Biochemist: Which surface does this nanobody cover on its target, a PadR-family transcriptional regulator from Salisediminibacterium?

The target sequence is: MTRFQQGRHTSAFILLLLNDGPAYGGQLLSRLDDELPWNPIDSPSLYRTLKQLEEAGDVTSEWVQAGDDRPVKWYRLTETGRSTLQAFHEDIRLRAMNLRYFLDKYEQQKEDPE

The starting nanobody is: QVQLQESGGGLEQPGGSLRLSCATSGVTSNINLVGWYRQAPGKQRELVATFVSGDRPFYADFVEGRFTISRDNAKNTVYLQMNGLRPEDTAVYYCHALIDDEEVGGEVHYWGQGTQVTVSS

Folding the sequences together gives this model.
């Protein structure tokens, strides 16, 4: 593991995507790959986190079979999951403010060298 | 090893108060969230309160100003002051932490063993 893998916010992103509606793990992983500018979340991390979120009551799951396909496990955000998502929103908002400060300060220093 | 140890649960009357404590140990990385969940009989676990970045408290809507989360960093302890208790607050209360874990390559959810709060009807 590299030092830059910390702060992936895997729980937060899963809850954010499920706020749009139920999904199975493959859909979630595909959306993360498509929608994040760069996706640090791999398949083992996704499924480990889904298990942890279900244990916390933030999501529920059910097996769904459609036609002759093998059943897939669908996940759904719960009411406590919406509350947890709000907590993540506040946490990430605060972190983003600090990261924005860093970037602005760095760019200002490049424009005003000593 | 990260360990979370709750205490302070008990039996109370409606309108009463309890203070829960969670001693934390073995934490060597950033704590992203630390706080409290609860699980009533026959229900799923639910968030009650947590600290987010900047030691900012967040409360679930059902708390309605009745509970206050606090911490004493010198004692590595997180508290939940519970006032105006109602029968629907009856649950096992769990200390919870979301902590970066370099061995796992991500964030890990940690739980205490739980402490029972019972509010008689």

Structural biologist: A mostly helical face, plus a loop near the N-terminus. All structures and binding outcomes here are computed, not measured. Numbering runs sequentially along each chain, without an antibody scheme. Substitutions are always in the binder, and the partners they touch are the target's. Each mutant faces the baseline, the best design so far.

Biochemist: V108 in CDR3 only grazes target Q52. Would V108N make binding worse or better?

Structural biologist: Better, by prediction, so it enters the baseline. N108 hydrogen-bonds to Q52, and binder E107 gains contacts with T10 and S11. An amide probably suits this polar patch better than valine.

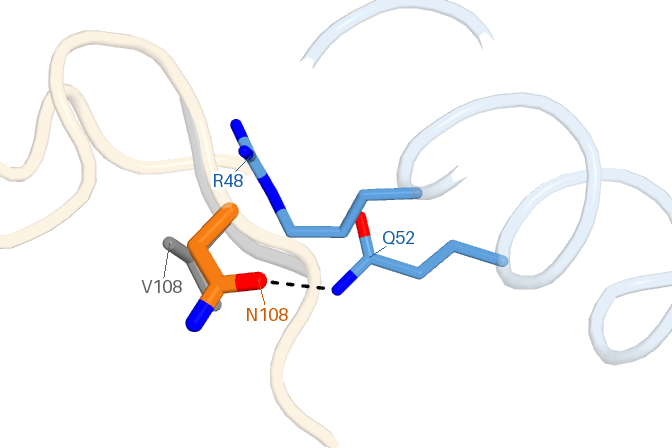
V108N near target R48 and Q52, with the old side chain gray, the new one orange and target residues blue. Only one of the repeated predictions is pictured each time, with dashes for its possible hydrogen bonds; a bond that most other predictions lack is treated as absent in the text.

Biochemist: F58 in CDR2 rests against S83, Q86 and A87. What does F58L do to affinity?

Structural biologist: It sharply reduces predicted affinity. No reliable pose emerges; perhaps leucine cannot cover that stretch of helix as the flat ring does.

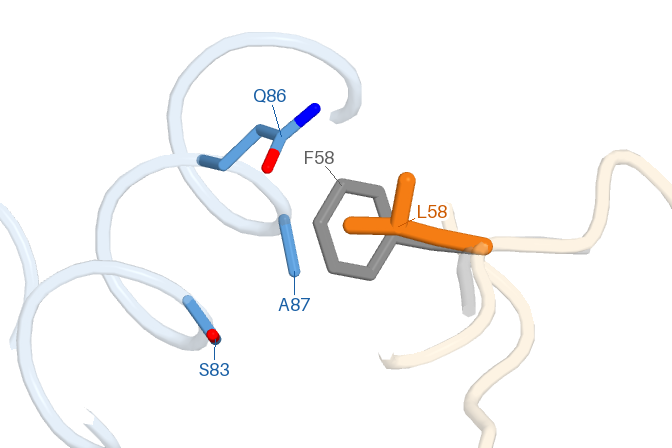
F58L near target S83, Q86 and A87.

Biochemist: R56 in CDR2 pairs with E90 and touches L94, close to R93. In CDR3, L98 touches F88, while E107 hydrogen-bonds to T10, S11 and R48. Does R56K/L98F/E107D improve binding?

Structural biologist: No, predicted binding worsens. K56 keeps the salt bridge but leaves L94, F98 adds contact with S11, and D107 trades its partners for Q52. Binder N32 also switches from R95 to D91. No single substitution can be blamed.

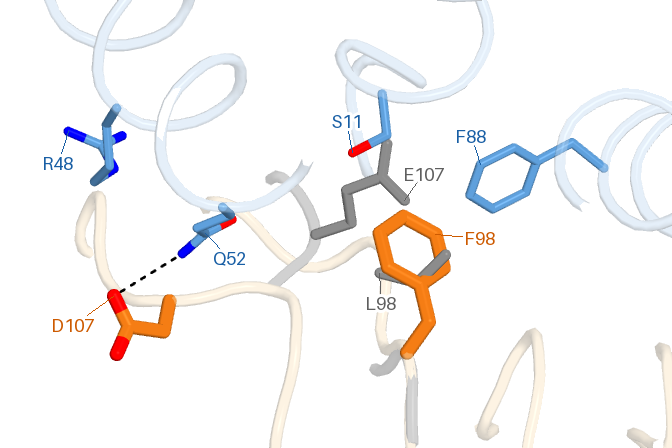
E107D and L98F near target S11, R48, Q52 and F88, with the old binder laid onto the new pose.

Biochemist: S53 in CDR2 hydrogen-bonds to D91 and touches L94. True or false: S53D strengthens binding.

Structural biologist: False; modelled binding gets much weaker. The backbone bond to D91 and the L94 contact survive, but two carboxylates now sit together and probably repel.

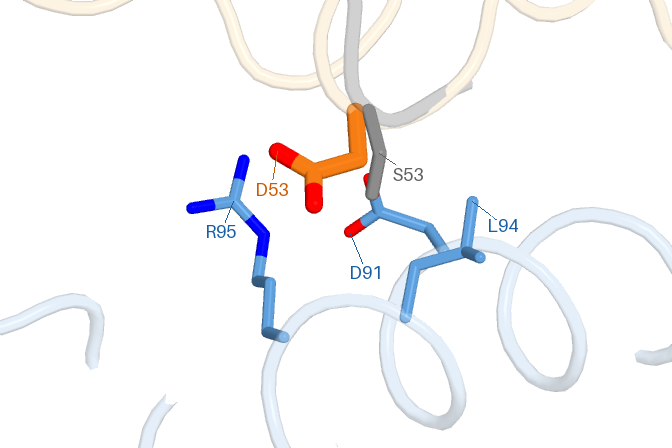
S53D near target D91, L94 and R95.

Biochemist: V104 in CDR3 leans on R48 and bonds to it through the backbone. Can V104E out-bind the baseline?

Structural biologist: No, the predictions tie, so valine stays. E104 has no lasting partner, but binder E102 gains a salt bridge to R8, and G105 moves its backbone bond from R8 to R48. The loop seems to compensate.

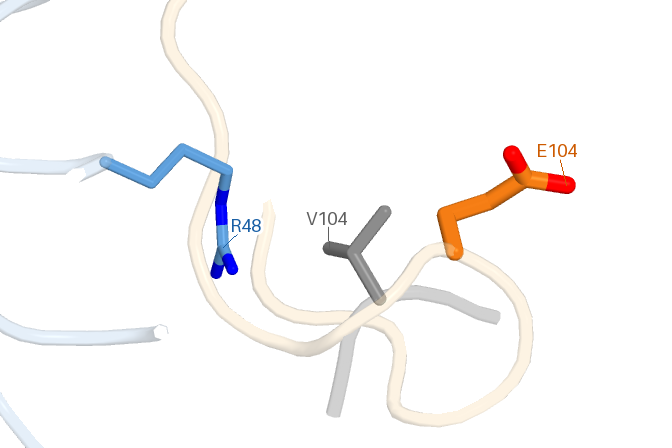
V104E near target R48.

Biochemist: Back to S53, against D91 and L94. Would S53Y be worse or better?

Structural biologist: Better in the predictions, and it joins the baseline. Y53 keeps the backbone bond to D91, lies along L94 and R95, and hydrogen-bonds to N98. That reach apparently outweighs losses elsewhere, including binder R56's salt bridge.

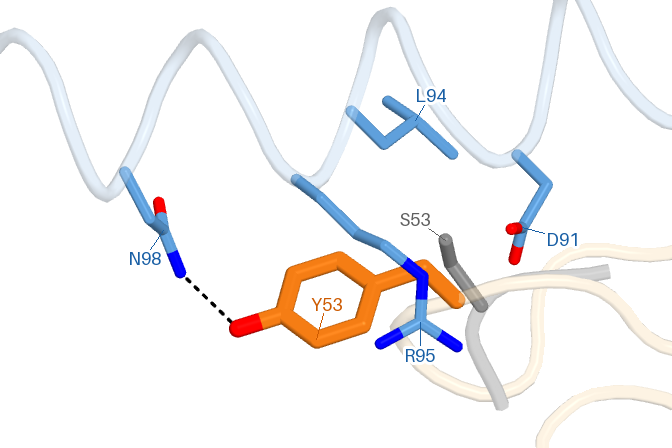
S53Y near target D91, L94, R95 and N98.

Biochemist: H109 in CDR3 hydrogen-bonds to S11 and sits against Q52. What does H109L do to affinity?

Structural biologist: It lowers the expected affinity. Leucine still touches Q52 but cannot bond to S11, and neighbouring N108 loses a bond to target R48. This polar network probably needs the histidine.

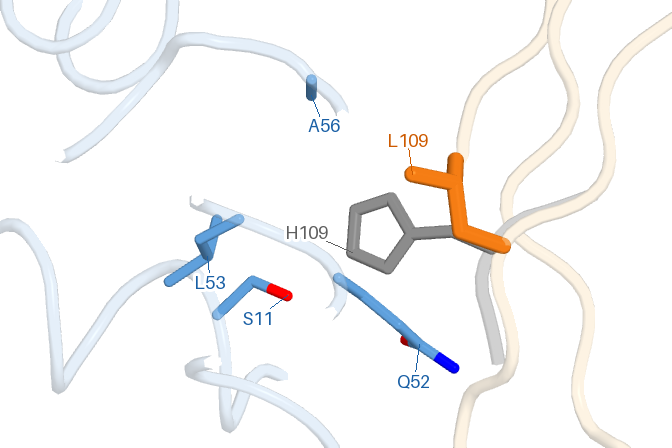
H109L near target S11, Q52, L53 and A56.

Biochemist: Y53 reaches N98, F58 covers Q86 and A87, and G106 in CDR3 brushes R48. Does Y53F/F58L/G106R improve binding?

Structural biologist: No, it is predicted to be far worse, with no dependable pose. F58L was already damaging alone and may suffice, though losing the tyrosine hydroxyl or placing arginine near R48 could contribute.

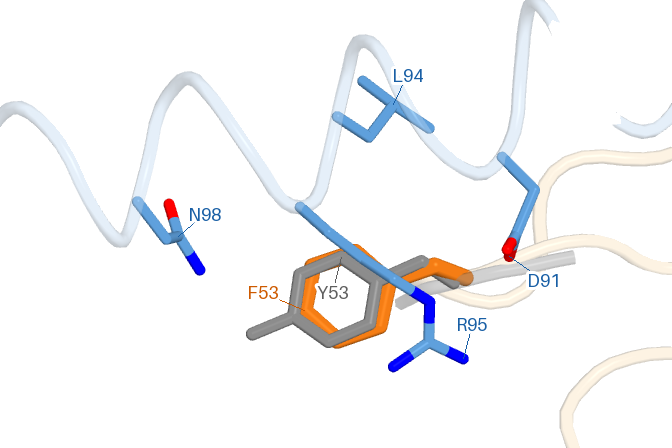
Y53F near target D91, L94, R95 and N98.

Biochemist: D100 in CDR3 has no stable partner. True or false: D100E strengthens binding.

Structural biologist: False; computed binding is essentially unchanged, and aspartate stays. The longer side chain reaches G7, which seems to add little.

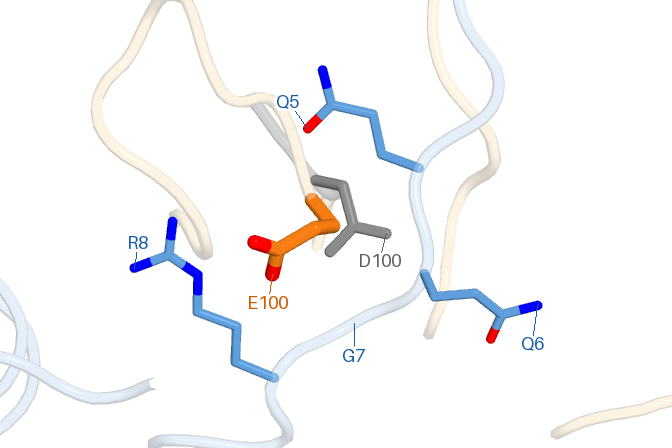
D100E near target Q5, Q6, G7 and R8.

Biochemist: V104 contacts R48, E107 bonds to T10, S11 and R48, and N108 to R48 and Q52. Can V104T/E107L/N108V out-bind the baseline?

Structural biologist: No, it falls far short in the predictions, and its placement is uncertain. Replacing two hydrogen-bonding side chains with hydrocarbons is a plausible cause, though the three effects can't be separated.

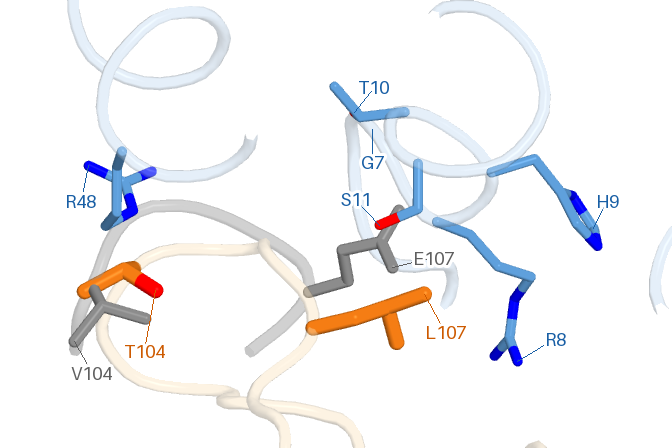
E107L and V104T near target G7, R8, H9, T10, S11 and R48.

Biochemist: F58 still lies on Q86 and A87. Would F58Y make binding worse or better?

Structural biologist: Worse, as modelled. Tyrosine keeps both contacts and even adds a hydrogen bond to Q86, so the contacts don't explain the loss.

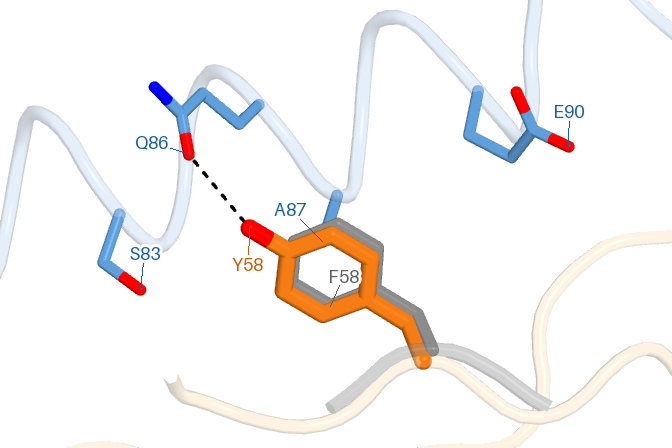
F58Y near target S83, Q86, A87 and E90.

Biochemist: V34 in CDR1 has no regular partner, G106 skims R48, and E107 holds T10, S11 and R48. What does V34M/G106N/E107D do to affinity?

Structural biologist: It raises predicted affinity, and all three enter the baseline. N106 hydrogen-bonds to T10 and T49 and touches S45, D107 stays on T10 and S11, and M34 makes no persistent target contact. The asparagine's new bonds may be the reason, but no mutant isolates them.

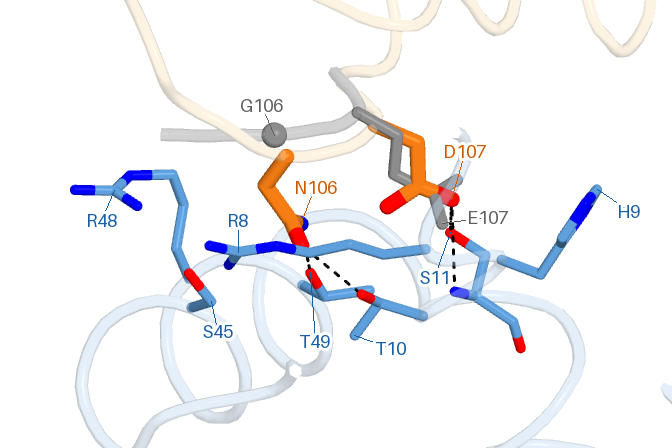
E107D and G106N near target R8, H9, T10, S11, S45, R48 and T49.

Biochemist: E102 in CDR3 now forms a salt bridge with R3. Does E102Y improve binding?

Structural biologist: No, it is predicted to be roughly neutral, so glutamate stays. Tyrosine rests against R3, suggesting that the charge pairing is dispensable.

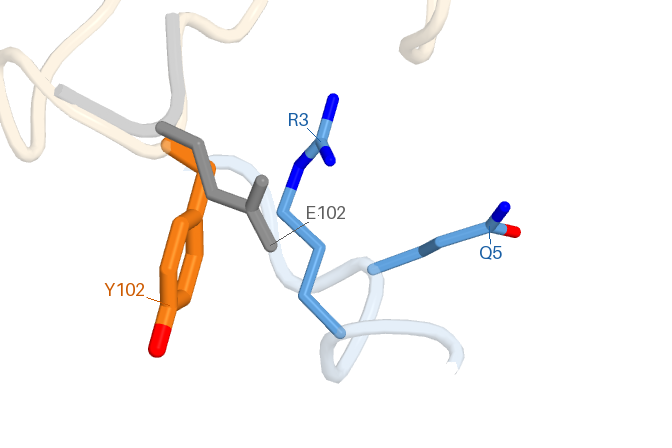
E102Y near target R3 and Q5.

Biochemist: Y53 spans D91 to N98, F58 meets Q86 and A87, and D107 engages T10 and S11. True or false: Y53F/F58A/D107K strengthens binding.

Structural biologist: False; predicted binding is far weaker, without a trustworthy pose. Removing a hydroxyl, removing a ring and reversing a charge probably disturbs several anchors at once.

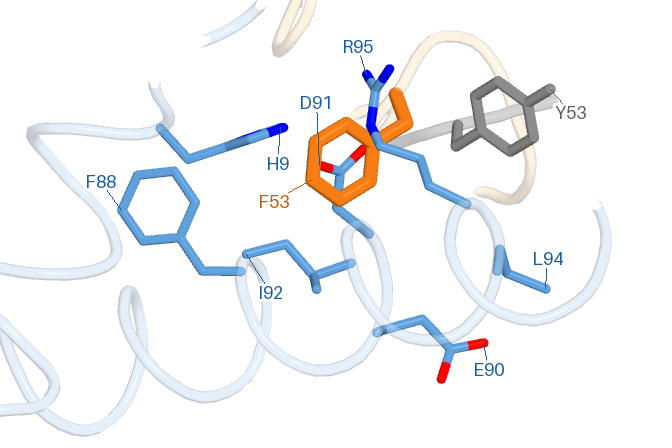
Y53F near target residues including D91, L94 and R95, with the mutant laid onto the earlier design's pose.

Biochemist: N32 in CDR1 hydrogen-bonds to R95, R56 again pairs with E90, and D100 just reaches Q6 and G7. Can N32R/R56E/D100K out-bind the baseline?

Structural biologist: No, the prediction is much poorer and gives no convincing arrangement. R32 might repel target R95, and E56 target E90, but that is inferred from the baseline structure.

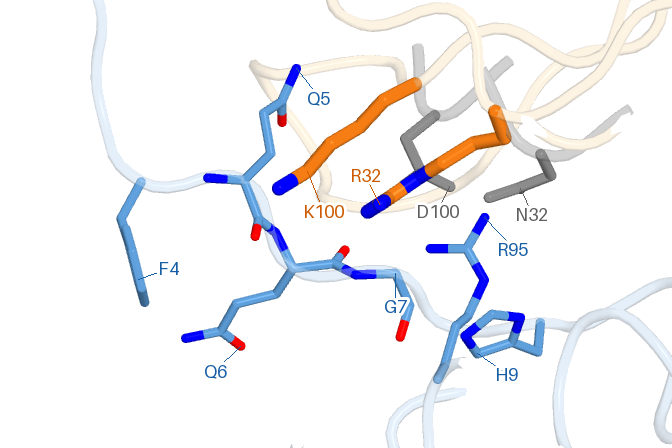
N32R and D100K near target residues including Q6, G7 and R95, with the mutant laid onto the earlier design's pose.

Biochemist: Besides pairing with E90, R56 touches L94 and lies near the positive R93. Would R56L be worse or better?

Structural biologist: Neither, by prediction, so arginine stays. Leucine keeps the L94 contact. Losing the salt bridge may be offset by relieving repulsion from R93.

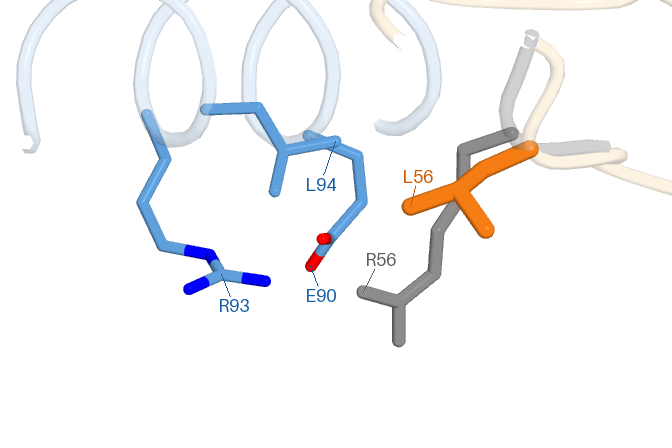
R56L near target E90, R93 and L94.

Biochemist: H109 bonds to S11 and rests on Q52, which its backbone now bonds to as well. What does H109D do to affinity?

Structural biologist: It greatly reduces predicted affinity, leaving no credible pose. Since leucine also lost ground, this site probably needs histidine's combination of shape and hydrogen bonding.

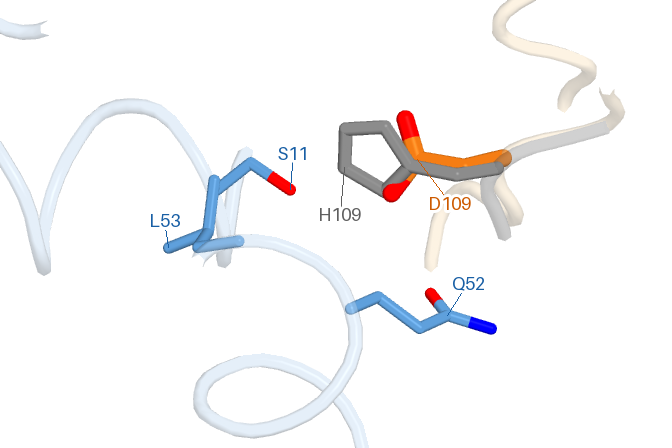
H109D near target S11, Q52 and L53, with the mutant laid onto the earlier design's pose.

Biochemist: Which design comes out best overall?

Structural biologist: The one carrying V34M/S53Y/G106N/E107D/V108N. It is predicted to bind far better than the starting nanobody, with a confidently modelled interface.

Its sequence is: QVQLQESGGGLEQPGGSLRLSCATSGVTSNINLMGWYRQAPGKQRELVATFVYGDRPFYADFVEGRFTISRDNAKNTVYLQMNGLRPEDTAVYYCHALIDDEEVGNDNHYWGQGTQVTVSS

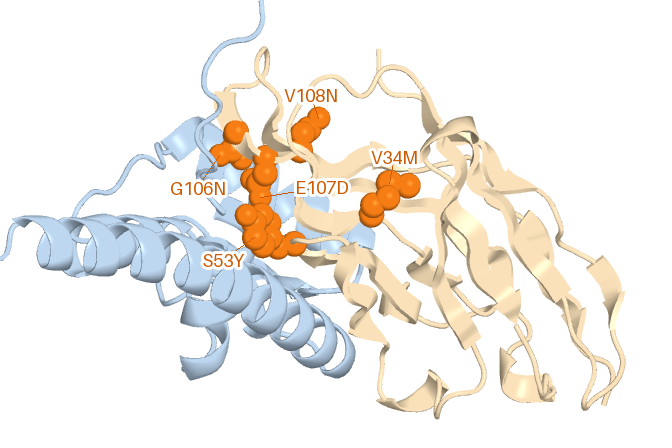
The final complex, with the target pale blue, the binder pale orange and side chains that differ from the start as orange spheres.

Biochemist: So what does this target want from a binder?

Structural biologist: The predictions favor two kinds of contact. In CDR2, they favor aromatic rings along the target helix from Q86 to N98: tyrosine at binder position 53, and phenylalanine, rather than leucine or tyrosine, at 58. In CDR3, they favor the hydrogen-bonding run N106, D107, N108 and H109 against target T10, S11, T49 and Q52, though N106 and D107 gained only as part of a group.

Binder L33 and L98 also cover target F88, and framework Y37, R45 and W111 surround target A56, but none is tested alone. Binder positions 56, 100, 102 and 104 each tolerate the single substitution tried, without gain. The predictions argue against an acid beside target D91, removing the ring at 58, replacing H109, or making the polar CDR3 run hydrophobic.